# Substitutions in a minibinder against a WGR domain-containing protein

The target was a WGR domain-containing protein from Cognatishimia.

Target sequence, possibly a single domain of the protein: MAVCLLYQRRKARRPRFYRVEIAYDLFDNVAVLSEWGIAGGKASEARTTFSNLREASLEADRRRRRAQRKGYARFDRAVALI

Starting minibinder sequence: PSLEKRIFMQLSYMPDKPSEIGNELIIAVADGKISKKNKKLYVKTFKEAVKDFKDLVKDYKKKGKSKSKIALLKSIVNELKNIIKEIKKMH

In silico complex, binder last:
Amino acid sequence: MAVCLLYQRRKARRPRFYRVEIAYDLFDNVAVLSEWGIAGGKASEARTTFSNLREASLEADRRRRRAQRKGYARFDRAVALI
Amino acid sequence: PSLEKRIFMQLSYMPDKPSEIGNELIIAVADGKISKKNKKLYVKTFKEAVKDFKDLVKDYKKKGKSKSKIALLKSIVNELKNIIKEIKKMH
Repeated sequence: MAVCLLYQRRKARRPRFYRVEIAYDLFDNVAVLSEWGIAGGKASEARTTFSNLREASLEADRRRRRAQRKGYARFDRAVALI
Repeated sequence: PSLEKRIFMQLSYMPDKPSEIGNELIIAVADGKISKKNKKLYVKTFKEAVKDFKDLVKDYKKKGKSKSKIALLKSIVNELKNIIKEIKKMH
């Protein structure tokens, strides 16, 4: 299961996105995956794996705060996927 | 499973808007520390989620959605209620 945080920056005609995802793997390790770029374009990625959820949650929080300092804002349009 | 993981599993079903608050709660649970102010915020946030999922159960029943999807939503409601009880026990 994964928790996804999606952010957007709309400074120009082509908005930029930043996404942070927290996900468990098959060995109960926890990955923090970042994906970013121009919406509709190629994305850059970064992945770090932790042994526990606390460390992963802290890293996701750090990445979120860094993105917010760069002008990314939370994209709250509901993507309620059940 | 640990309380942190139980919270994480429910967050994966939610819209994005409570996820930052939920992530903060995971850290607080792992640290074993929660302020009275933050406890009230987390309980309120999760109670609102319970109401939202209860409303989804009613909507899915009305629309004739599959039994398995309705059962999943009901299980989410029950687990959120249990998590709220656990948050209230924290110091």

All structures and binding outcomes described here were computed, not measured.

## I26F

Taken alone, the I26F substitution was predicted to make binding far weaker than in the starting design, the first incumbent. In the binder's second helix, I26 had rested against target L53, pairing two aliphatic side chains. The variant could not be placed reliably on the target, so its contacts were unknown, but the larger, rigid ring may have been too bulky beside that leucine. Isoleucine was retained.

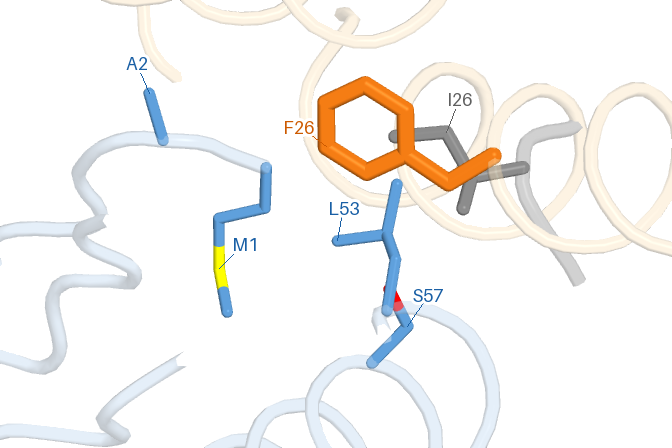
I26F beside target M1, A2, L53 and S57, with the old side chain in gray, the new one in orange and target residues in blue. Only one of the repeated predictions is pictured each time, with dashes for its possible hydrogen bonds; the text goes by what most predictions agree on, which may be fewer bonds.

## F8I

When F8I was tried, modelled binding dropped steeply. From the binder's first helix, F8 had contacted a hydrophobic cluster formed by target M1, I22, Y24 and L53. No dependable binding geometry emerged with isoleucine. Although also hydrophobic, it is shorter and branches near the backbone, so it probably could not span the surface covered by the ring. The substitution was discarded.

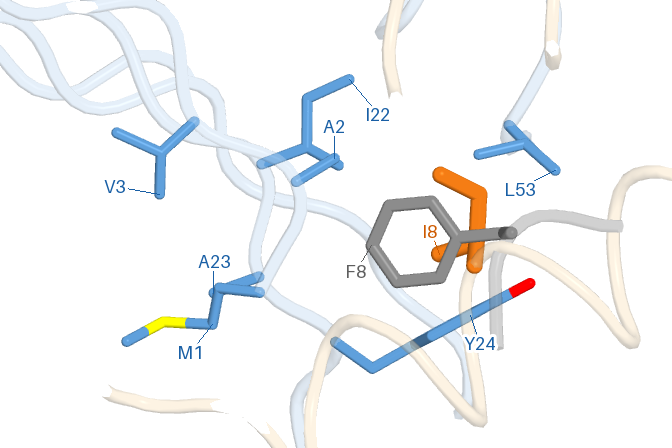
F8I among target M1, V3, I22, Y24 and L53.

## A30E

A30E pushed predicted binding sharply downward. A30, in the binder's second helix, had lain against target R54, which also formed a salt bridge with binder D31. Glutamate might seem a natural partner for that arginine, but the variant's position on the target was uncertain. The site may have had room for little more than a methyl group, and alanine stayed.

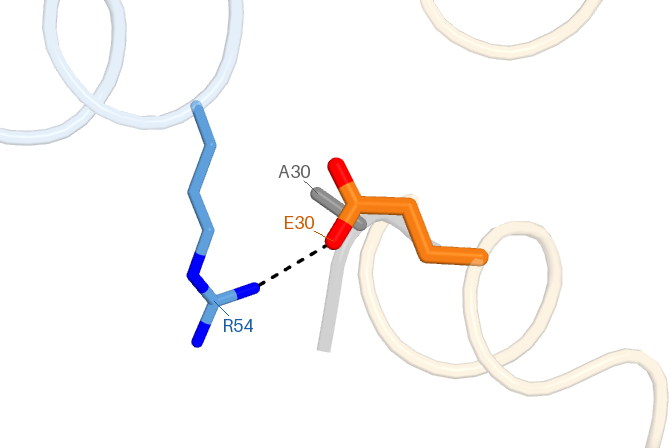
A30E next to target R54.

## K5G

The predictions placed K5G below the incumbent. K5, in the binder's first helix, had packed against target Y24 and formed a salt bridge with target D28, a dual role suited to lysine's hydrocarbon stem and charged tip. Glycine can supply neither interaction and tends to destabilize helices. Either effect could have contributed, although the modelled complex was too uncertain to interpret. Lysine was kept.

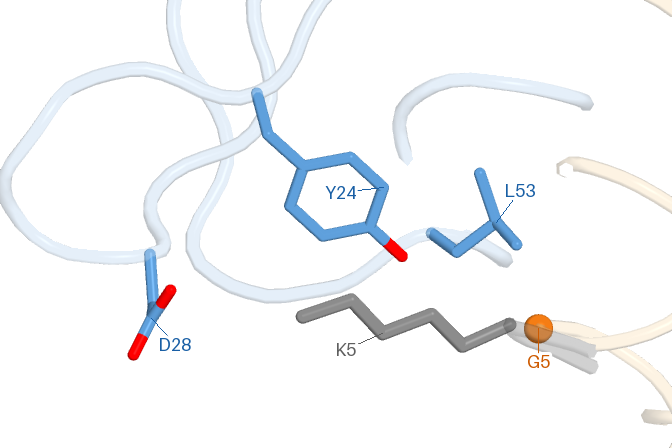
K5G with target Y24, D28 and L53.

## F8L

For the F8L variant, the interface was predicted to bind far worse. The contacts of binder F8 with target M1, I22, Y24 and L53 gave way to an unreliable arrangement of the two chains. Leucine branches farther from the backbone than isoleucine, so their shared decline suggested that the size or flatness of the ring mattered. The incumbent was unchanged.

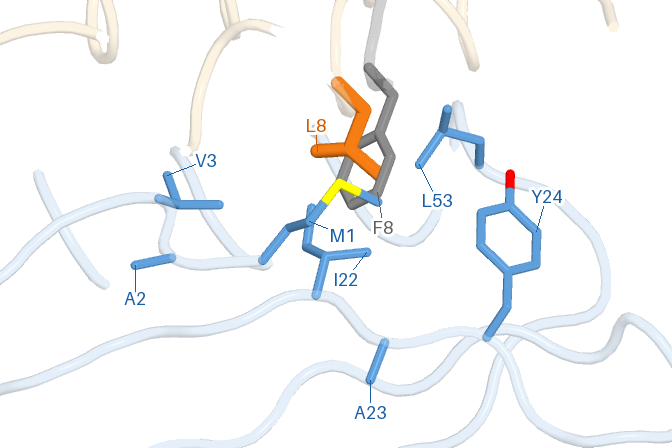
F8L among target M1, V3, I22, Y24 and L53.

## I27Y

On its own, I27Y was expected to leave the binder much less tightly bound. I27, in the binder's second helix, had sat against target S57 and L58, on the side of a helix. The tyrosine variant had no trustworthy placement. Its long phenolic side chain plausibly fitted poorly between closely packed helices, and it was not carried forward.

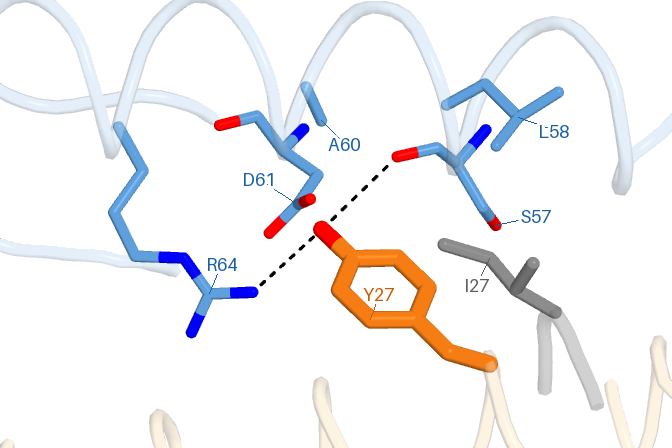
I27Y alongside target S57, L58, A60, D61 and R64.

## E4F

With E4F, computed binding fell markedly. E4, in the binder's first helix, had only grazed target L53. A phenylalanine might in principle have packed on that leucine, yet the variant yielded no reliable complex. The marginal original contact did not explain so large a loss. Glutamate remained in place.

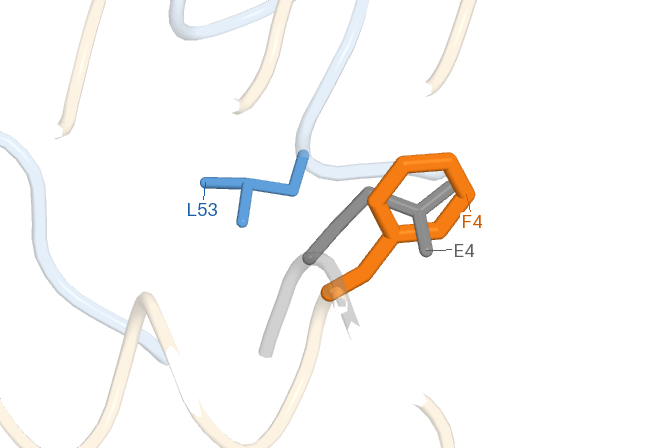
E4F near target L53, with the variant superimposed on the earlier design's pose.

## S12W

S12W moved predicted binding downward. The small S12 side chain, in the binder's first helix, had contacted target M1. Tryptophan offered much more hydrophobic surface, but how this variant met the target was left unresolved. The indole may have crowded the target's amino terminus, and the starting design remained the incumbent.

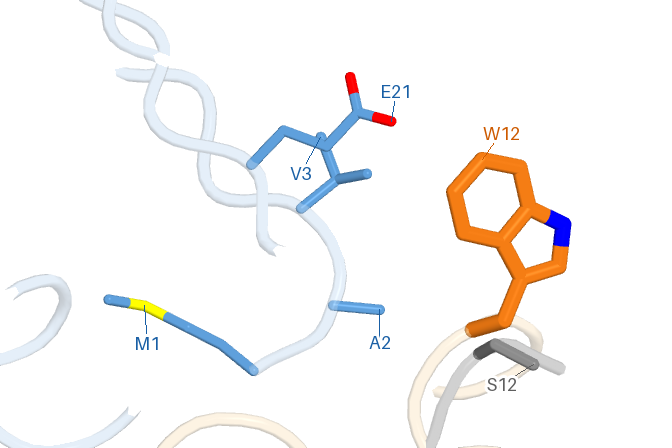
S12W with target M1, A2, V3 and E21.

## D16G

In predicted binding, D16G ranked above the incumbent. D16, in the loop between the binder's first two helices, had brushed target C4 and R74. Glycine made similarly faint contacts with target L5, R74 and D76, while binder L11 gained packing against target V3.

The benefit was therefore probably indirect. Glycine permits backbone conformations unfavorable to other residues and may have let the adjoining helices settle, while removing a negative charge near target D76 could also have helped. This variant became the incumbent.

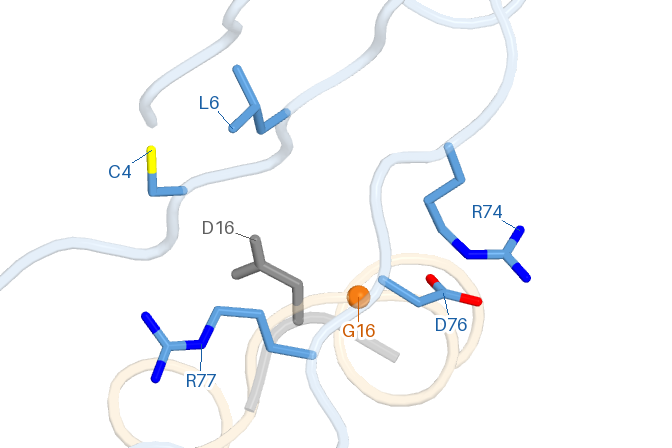
D16G near target C4, L6, R74, D76 and R77.

## A30V

For the A30V variant, built on the D16G design, modelled binding was much poorer. Binder A30 had contacted target R54, whereas valine gave no well-defined binding mode. Because a charged replacement and a modestly larger nonpolar one had both fared badly, limited space was the simplest common explanation. Alanine was again retained.

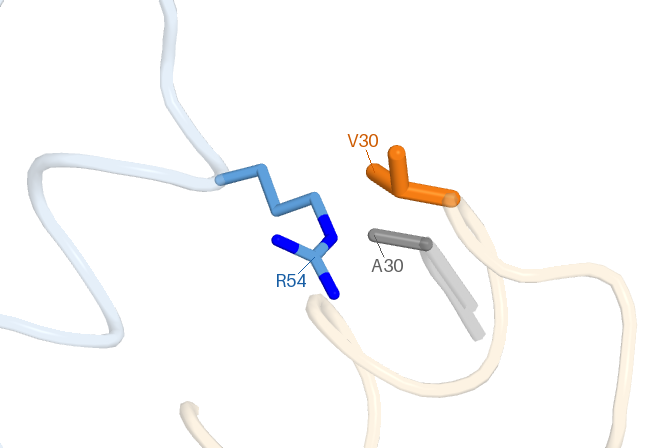
A30V next to target R54.

## N23I

As a single substitution in the incumbent, N23I was predicted to tighten binding greatly. N23, in the binder's second helix, had packed against target S57 and hydrogen-bonded to both its side chain and its backbone. Isoleucine gave up those bonds, kept the packing and also reached target I22. Elsewhere, binder K5 gained contact with target M1, binder E20 met target L5, and binder G16 formed a backbone hydrogen bond with target R74. Binder K17 lost its packing on that arginine.

The site apparently favored a nonpolar group. Interfacial hydrogen bonds must repay the cost of stripping water from their partners, whereas burying hydrocarbon is generally favorable. N23I was carried forward with D16G.

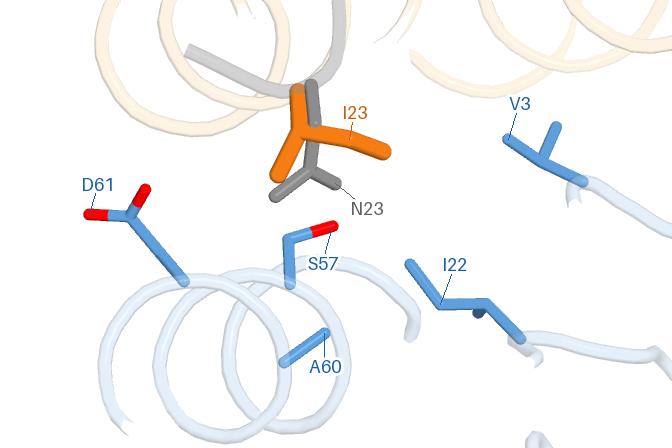
N23I among target V3, I22, S57, A60 and D61.

## E4R

When E4R was tried, predicted binding declined. Arginine packed against target L53, which binder E4 had scarcely reached, so closer contact brought no net benefit. Both replacements at this position had added bulk and removed a negative charge, which may have been useful near target R54. The contacts alone did not establish a cause, and glutamate was kept.

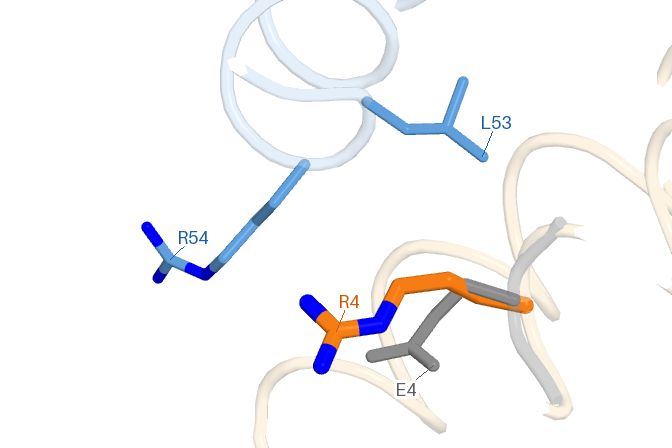
E4R beside target L53 and R54.

## I23T

I23T drove computed binding strongly downward. Threonine still touched target S57 but exchanged the contact with target I22 for one with target V3. Binder K5, P15 and E20 also lost their packing on target M1, V79 and L5, respectively. Threonine branches like isoleucine but is shorter and bears a hydroxyl. Together with the asparagine comparison, this suggested that the position needed enough nonpolar length to reach target I22. Isoleucine stayed.

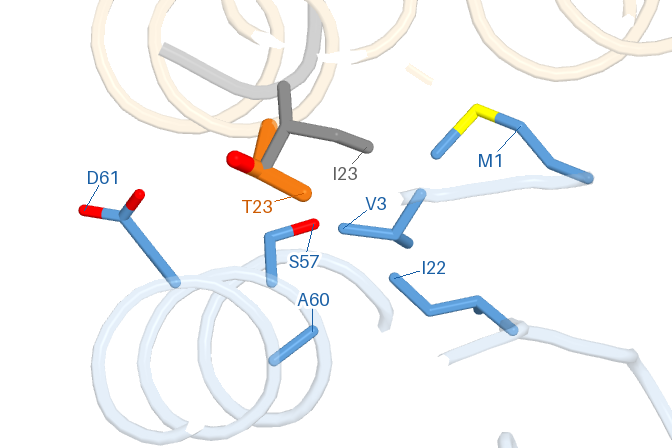
I23T among target V3, I22, S57, A60 and D61.

## S19T

The predictions put S19T roughly level with the incumbent. S19, early in the binder's second helix, had lightly touched target V3, L5 and R74. Threonine, with its extra methyl group, packed against the target strand residues V3 and L5. Any gain may have been offset by the cost of fitting a β-branched side chain into a helix. The substitution was not adopted.

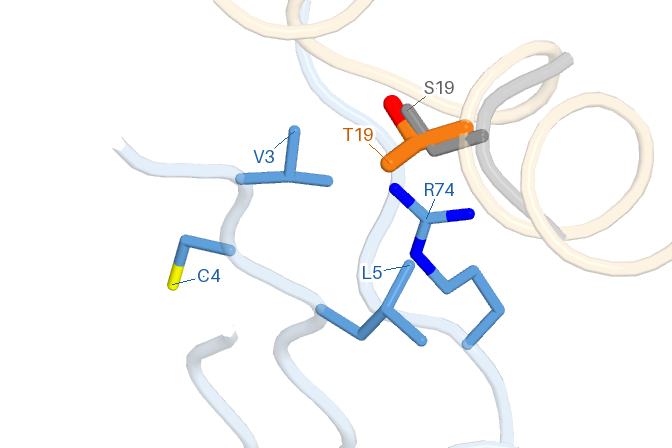
S19T with target V3, C4, L5 and R74.

## S19A

For the S19A variant, the interface was predicted to bind better. Alanine only skimmed target V3 and L5 and lacked serine's faint contact with target R74. Nearby, binder K17 regained packing on target R74 and formed a backbone hydrogen bond with target D76. The contacts that binder K5, G16 and E20 had acquired with N23I were lost.

Alanine favors helices more than serine or threonine does, and it places no hydroxyl beside the target's nonpolar strand residues. Either property could explain why it helped where threonine's closer packing had not. S19A joined D16G and N23I in the incumbent.

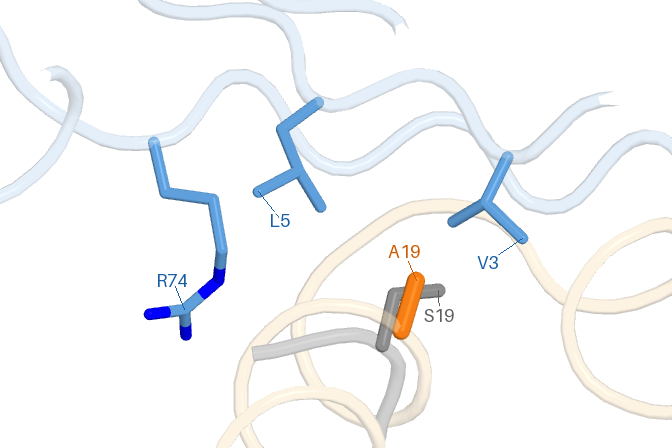
S19A with target V3, L5 and R74.

## F8L in the D16G, S19A and N23I background

Introduced alone into this incumbent, F8L was again expected to weaken binding greatly. Binder F8 had contacted target M1, A2, V3, I22, Y24 and L53, and leucine kept all of these except A2. Binder E20 gained packing on target L5 and Y7, and binder I23 on target L5, while binder K17 lost its backbone hydrogen bond to target D76.

These modest shifts did not readily account for the size of the decline. Leucine probably touched much the same residues while filling the space between them less completely than the ring. Phenylalanine was retained.

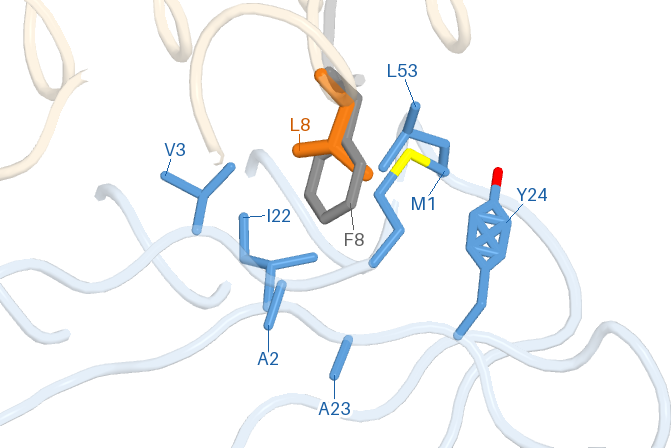
F8L among target M1, A2, V3, I22, Y24 and L53.

## E24R

With E24R, modelled binding held about steady. E24, in the binder's second helix, had formed salt bridges with target R64 and R65 while lying close to the like-charged target D61. Arginine made only glancing contact with target D61 and R64. Binder E20 also lost its salt bridge to target R64, and the positive charge of binder K17 came near that of target R74. Relief of the repulsion from target D61 may have balanced these costs, or the salt bridges may have contributed little. The incumbent stood.

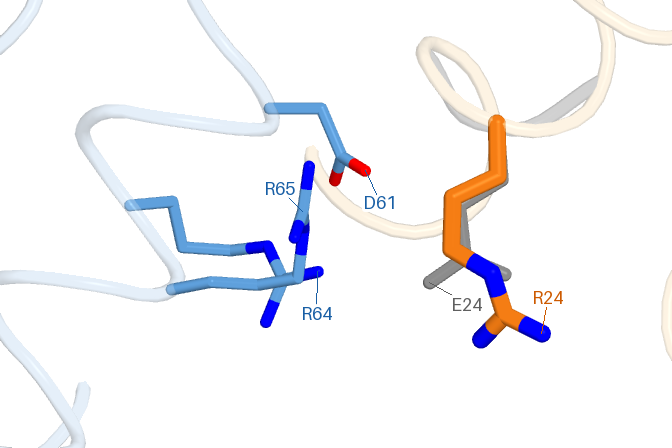
E24R facing target D61, R64 and R65.

## The design combining D16G, S19A and N23I

The best design overall carried D16G, S19A and N23I. It was predicted to bind far better than the starting design, and its interface was modelled with confidence.

Final sequence: PSLEKRIFMQLSYMPGKPAEIGIELIIAVADGKISKKNKKLYVKTFKEAVKDFKDLVKDYKKKGKSKSKIALLKSIVNELKNIIKEIKKMH

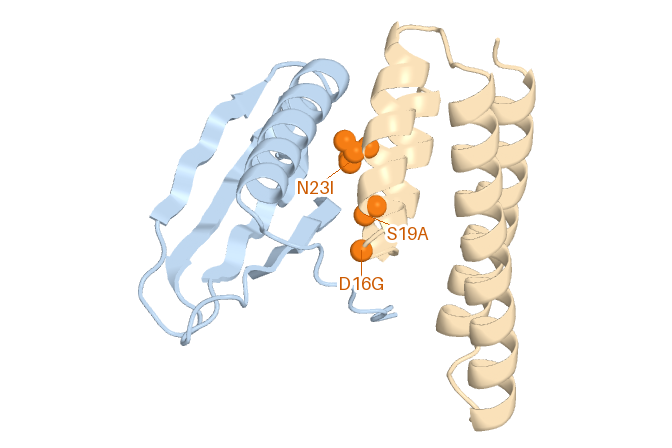
The whole final complex, with the target in pale blue, the binder in pale orange and the side chains that differ from the start as orange spheres.

## What the predictions favored against this target

The predictions favored a closely fitted hydrophobic center supplied by the binder's first two helices. It called for phenylalanine at position 8 against target M1, A2, V3, I22, Y24 and L53, and for isoleucine rather than a polar residue at position 23, against target I22 and S57. Isoleucine was also preferred to the aromatics tried at binder positions 26 and 27, along the target helix bearing L53, S57 and L58. Small residues suited the surrounding binder positions, with glycine at loop position 16 and alanine at 19 and 30.

Around this center, lysine was preferred to glycine at binder position 5, where it met target Y24 and D28. Binder E20 formed salt bridges with target R64 and R74, binder D31 paired with target R54, and binder Y13, K69, L72 and L73 gathered around target I82, although none of these residues was varied. Binder position 24 tolerated a charge reversal.

The changes to avoid in the binder, according to the predictions, were aliphatic replacements for F8, a polar side chain at position 23, removal of the K5 side chain, and added bulk at positions 4, 12, 26, 27 and 30.